Q: The target is a DUF1905 domain-containing protein from Sphingomonadales.

Target sequence: MHDSNSTLTFTAELWRWTPQPPAKASWHFVTVTGAVADALRARAFELRAMGGARGFGSVRVEACIQGVRFASSVFPHSESGGYVLPVKAEVRRAARIAAGDLVEVEIRA

Starting nanobody, numbered sequentially: QLQLVESGGGLVQAGGSMRLSCAASRNLDDYVRGWHRQAPGKQRELVAKIELRRPEYADSVKGRFTISRDNTKNTVYLQMNSLKVEDTAVYYCAANAIIDAEDYWGQGTQVTVSS

A: All structures and binding outcomes here are computed predictions, not measurements.

Q: Is the binder mutation E51→F enhancing, neutral or detrimental for affinity?

A: Strongly enhancing, as predicted, so it is carried forward. In CDR2, E51 rests against target H77 and hydrogen-bonds to S78. F51 instead lies against target F75 and V84, a hydrophobic patch that probably suits an aromatic ring better than a charge. Binder D103 also gains contact with target R54.

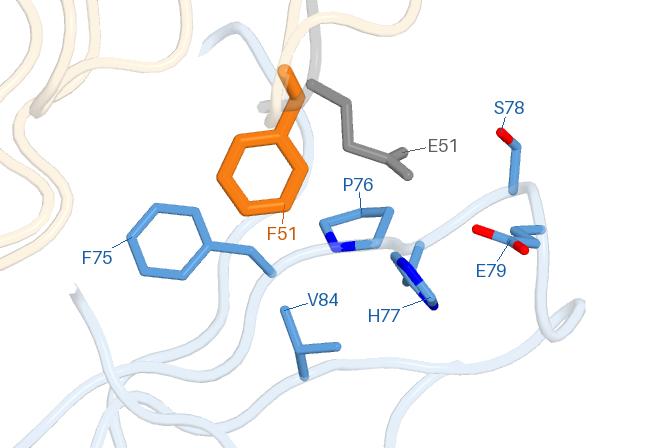
E51→F, with the old side chain gray, the new one orange, and target residues including F75, H77, S78 and V84 blue. Dashes in these pictures mark polar contacts in a single prediction; the text counts only contacts that most of the models share.

Q: Tell me if A94→H compromises binding.

A: Yes, predicted binding is severely compromised. A94, in CDR3, sits against target F56. Histidine may be too large there, but the model finds no reliable pose to show its contacts.

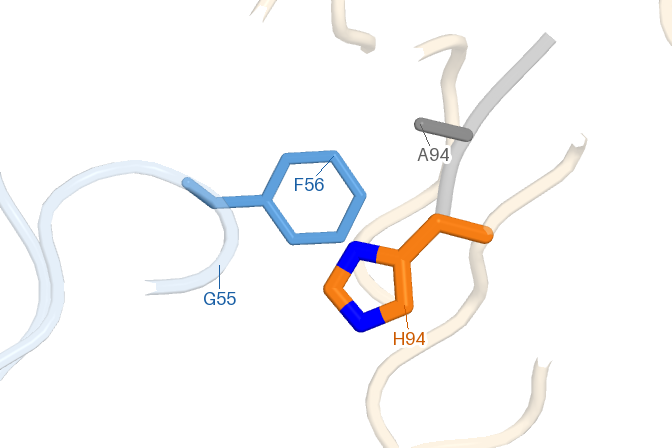
A94→H beside target G55 and F56.

Q: How do R33→V and A94→Y together affect recognition of the target?

A: Modelled recognition suffers greatly. Position 33, in CDR1, only grazes target F56 either way. Y94 contacts target G55 and F56 and hydrogen-bonds to the G55 backbone, while binder D103 loses its own bond to that backbone. Crowding is plausible, though this step cannot separate the two mutations.

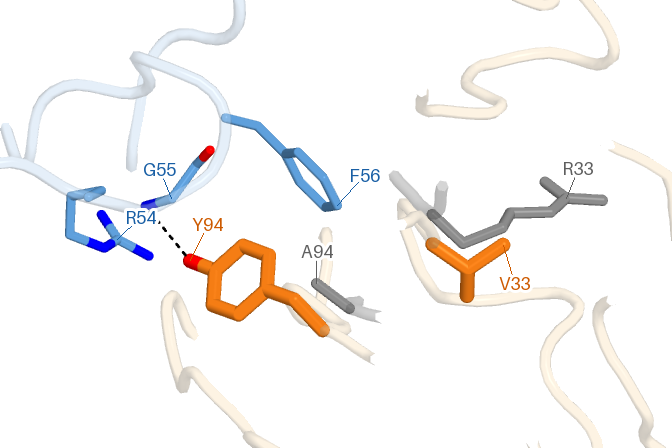
R33→V and A94→Y with target R54, G55 and F56.

Q: Do I99→T and A101→I leave affinity intact?

A: No, predicted affinity drops sharply. In CDR3, T99 keeps I99's contact with target K88 and adds a backbone hydrogen bond to it, but loses W27. I101 keeps alanine's backbone bond to target R54 and also reaches R60 and S72. Binder D30 and D103 lose their hydrogen bonds to target W27 and G55, respectively, which may outweigh the gains. Neither mutation can be blamed alone.

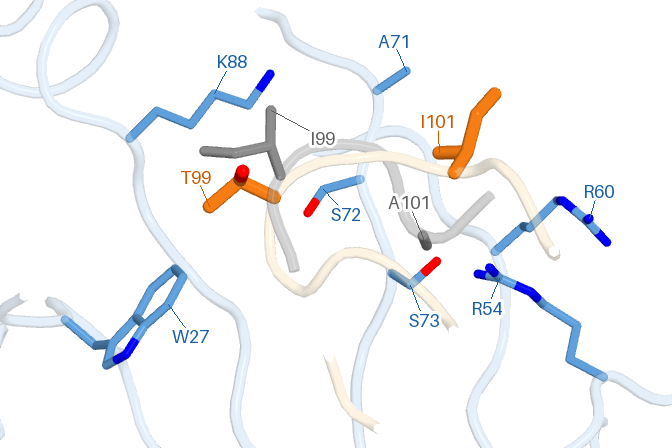
I99→T and A101→I, with the old binder laid onto the new pose, near target W27, R54, R60, S72 and K88.

Q: How would you classify the effect of L52→I?

A: Highly detrimental, by prediction. Both side chains touch target W17 and F29 from CDR2, while binder R54 loses contact with target E79. Isoleucine branches closer to the backbone and may fit less well, but the contacts hardly explain so large a drop.

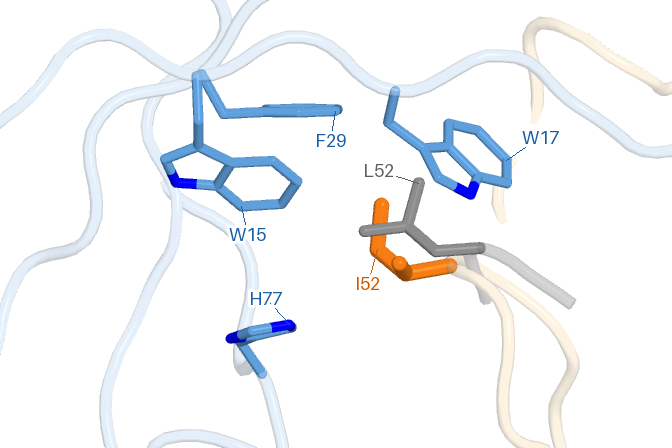
L52→I among target W15, W17, F29 and H77.

Q: Does combining R53→G with I99→A compromise binding?

A: It doesn't; predicted binding strengthens, and both join F51 in the best design so far. In CDR2, R53 touches target W17 and Q20 and hydrogen-bonds to the T18 backbone, whereas glycine only brushes W17. A99 trades packing against target W27 and K88 for a backbone hydrogen bond to K88, and binder I98 gains contact with target F29. Smaller residues may let the loops settle, though each mutation's share is unknown.

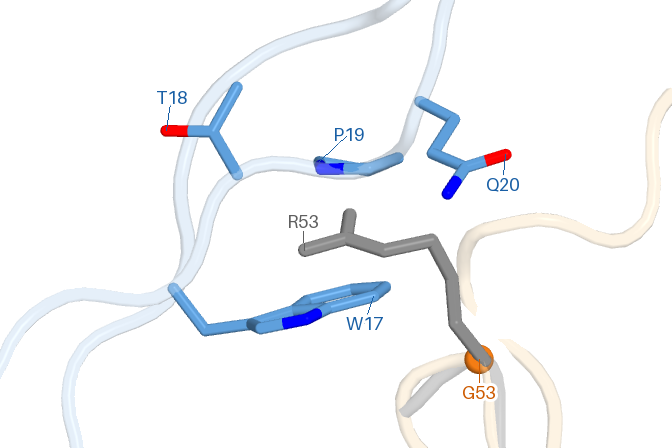
R53→G beside target W17, T18, P19 and Q20.

Q: Could you help me understand what A101→L does to recognition?

A: Recognition suffers in the model. Leucine retains the backbone hydrogen bond to target R54, adds one to R60, and touches A71 and S72. However, binder D29 loses target P19, so accommodating leucine may shift the binder.

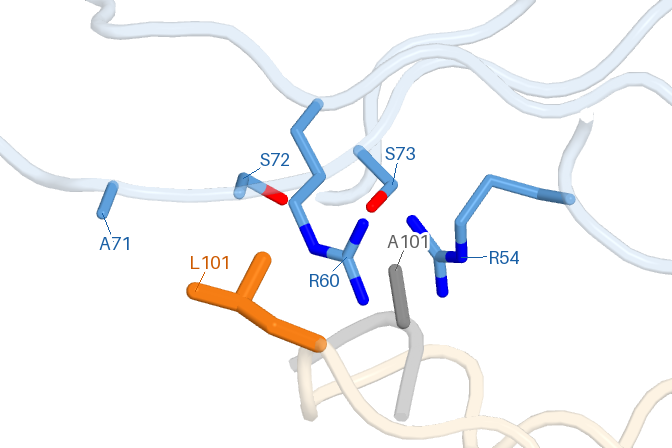
A101→L, with the old binder laid onto the new pose, near target R54, R60, A71 and S72.

Q: Does A101→S leave affinity intact?

A: Yes, predicted affinity is about the same, so alanine stays. Serine keeps the backbone bond to target R54, and its small hydroxyl group hydrogen-bonds to target S58 and S73. Those bonds may only repay the cost of taking the hydroxyl out of water.

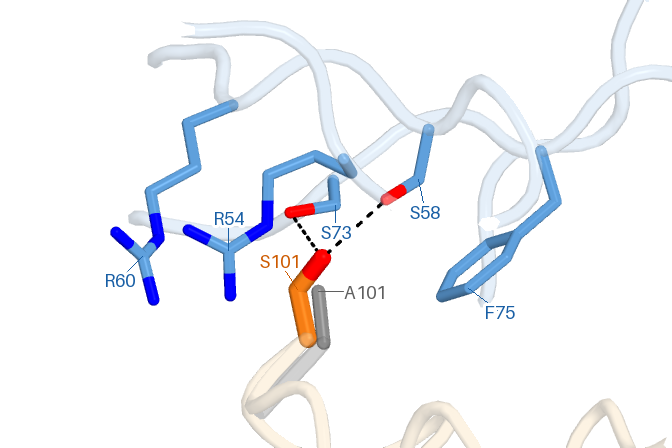
A101→S with target R54, S58 and S73.

Q: Is A101→W enhancing, neutral or detrimental?

A: Detrimental to predicted affinity. The backbone bond to target R54 survives and the rings lie against R60, A71 and S72, but binder D103 loses its hydrogen bond to target G55. As with leucine, bulk here seems to cost contacts elsewhere.

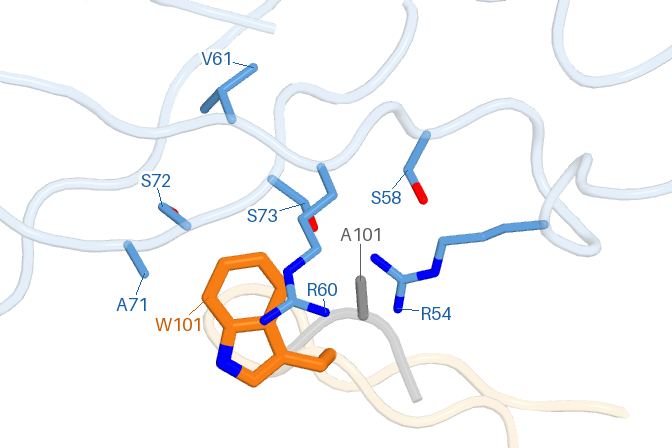
A101→W near target R54, R60, A71 and S72.

Q: Tell me if A94→L compromises binding.

A: Yes, binding is expected to weaken. Leucine touches target G55 as well as alanine's partner F56, but binder H36 loses F56, N96 loses its hydrogen bond to target S58, and D29 loses target P19. Alongside the histidine and tyrosine steps, this suggests there is room for only a small side chain.

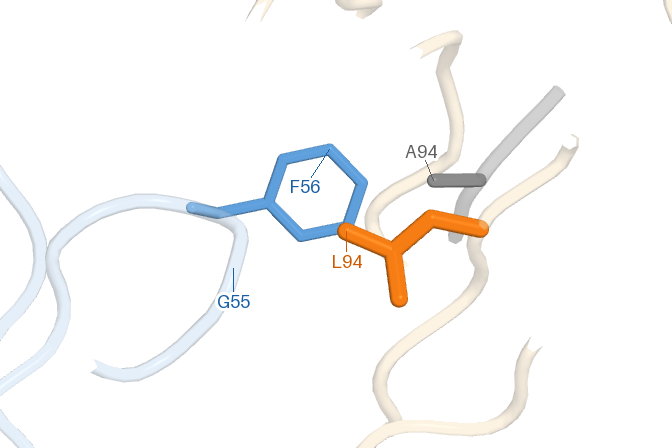
A94→L beside target G55 and F56.

Q: What happens to recognition with R54→Y on the binder?

A: Predicted recognition looks essentially the same, and arginine stays. This CDR2 residue forms a salt bridge with target E79. Tyrosine still lies against E79 and offers a hydrogen bond, apparently a fair exchange.

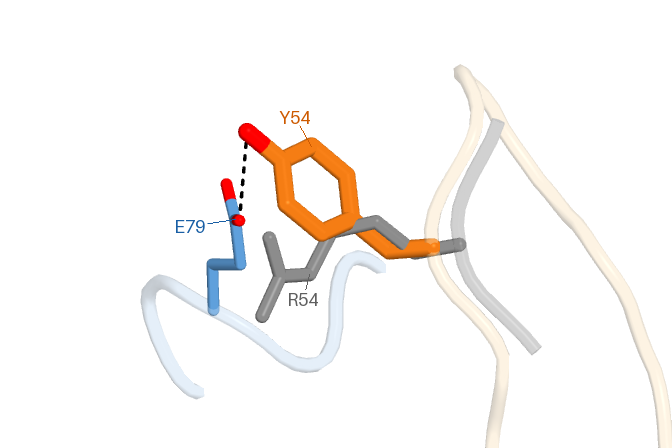
Binder R54→Y with target E79.

Q: Is affinity intact after D29→E?

A: Yes, computed affinity holds about level, and D29 stays. The longer CDR1 side chain keeps target P19 and reaches A23, while binder D30 loses its hydrogen bond to target W27. The gain and loss may cancel.

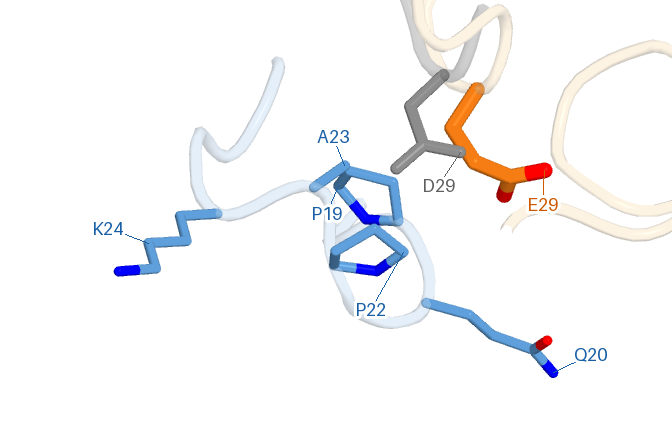
D29→E near target P19, Q20 and A23.

Q: How would you classify F51→T?

A: Detrimental, the model predicts. Threonine gives up the ring's contacts with target F75 and V84 and scarcely reaches P76, and binder A99 loses its bond to target K88. This supports the idea that the patch needs a large hydrophobic partner.

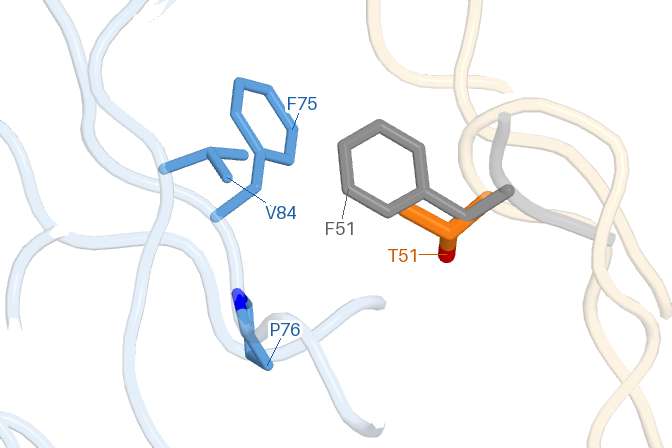
F51→T with target F75, P76 and V84.

Q: Does R33→S compromise binding?

A: No, it strengthens predicted binding, and S33 enters the best design so far. Arginine and serine both only skim target F56, so the contacts don't explain the improvement.

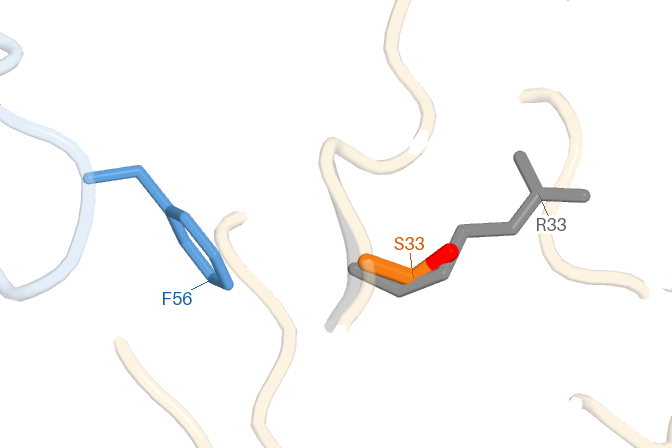
R33→S near target F56.

Q: I wonder how binder R54→K affects recognition.

A: It looks much the same in the model, so arginine remains. Lysine keeps the positive charge, along with the packing and salt bridge to target E79.

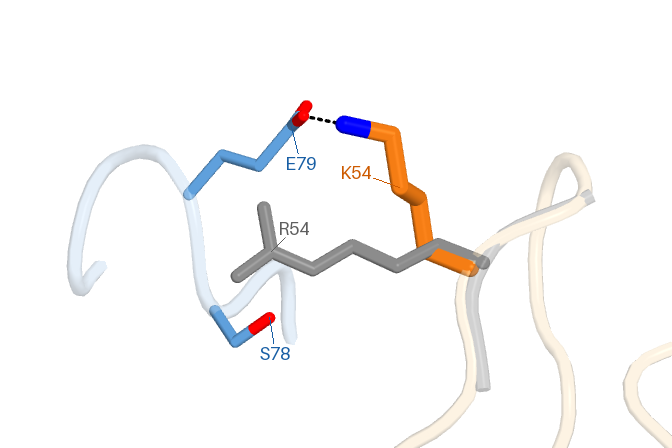
Binder R54→K beside target S78 and E79.

Q: Does D103→T leave affinity intact?

A: No, predicted affinity falls steeply. D103, in CDR3, forms a salt bridge with target R54 and a hydrogen bond to the G55 backbone. Uncharged threonine makes neither and hardly meets that loop. Binder N96 and A99 also lose their bonds to target S58 and K88, respectively, suggesting that aspartate anchors CDR3.

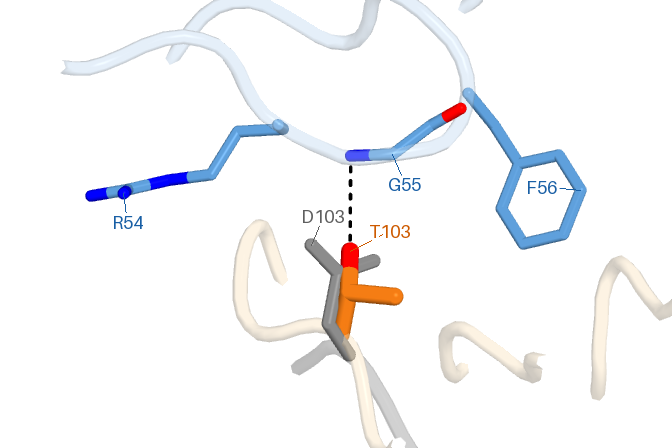
D103→T with target R54, G55 and F56.

Q: Is A97→I enhancing, neutral or detrimental?

A: Strongly detrimental in the prediction. Either residue makes only glancing contact with target F75. Nearby, binder N96 gains contact with target F75 and A99 with P86, but A99 loses its backbone bond to K88. The branched side chain may distort CDR3, though the contacts leave the cause uncertain.

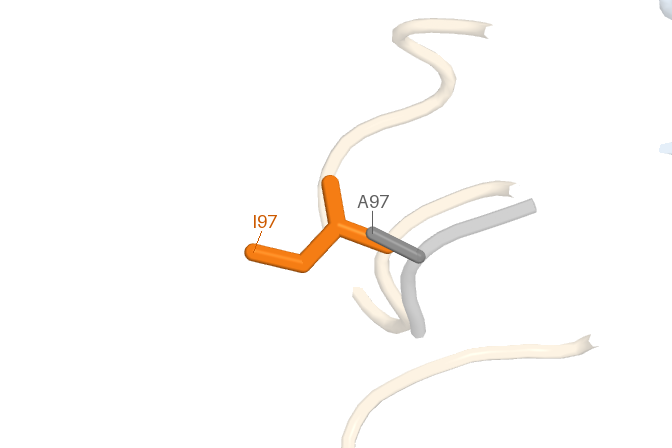
A97→I, with no target residue close enough to be drawn.

Q: Which design ranks best overall?

A: The one carrying R33→S, E51→F, R53→G and I99→A. It is predicted to bind far better than the start, with a confidently modelled interface.

Its sequence: QLQLVESGGGLVQAGGSMRLSCAASRNLDDYVSGWHRQAPGKQRELVAKIFLGRPEYADSVKGRFTISRDNTKNTVYLQMNSLKVEDTAVYYCAANAIADAEDYWGQGTQVTVSS

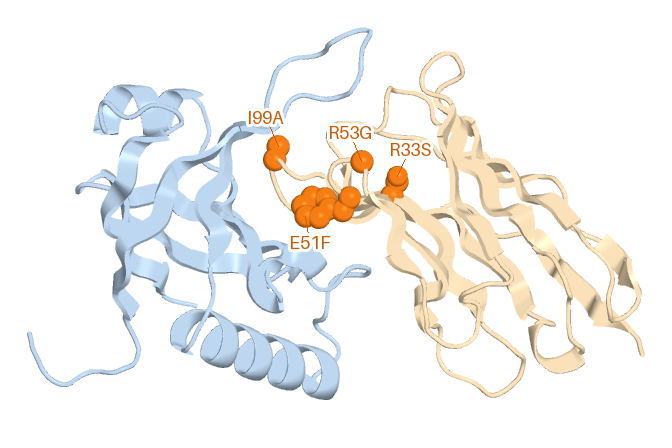
The final complex, with the target pale blue, the binder pale orange, and side chains that differ from the start as orange spheres.

Q: What does this target want from a binder?

A: The predictions favor hydrophobic cover for its aromatic residues: binder F51 against target F75 and V84, L52 against W17 and F29, and I98 against W27, F29 and P86. Around target F56 sit binder V32, H36, L46, K49, N96 and a small A94. Beside them, the acidic binder D103 holds target R54 and the G55 backbone.

They also favor serine at binder position 33, glycine at 53 paired with alanine at 99, and alanine or serine at 101. Position 54 accepts arginine, lysine or tyrosine opposite target E79, and 29 accepts either acid. They disfavor bulk at 94, 97 and 101, isoleucine at 52, and losing the ring at 51 or the acid at 103. Extra contacts from a larger side chain are no promise of better predicted binding when existing ones are disturbed.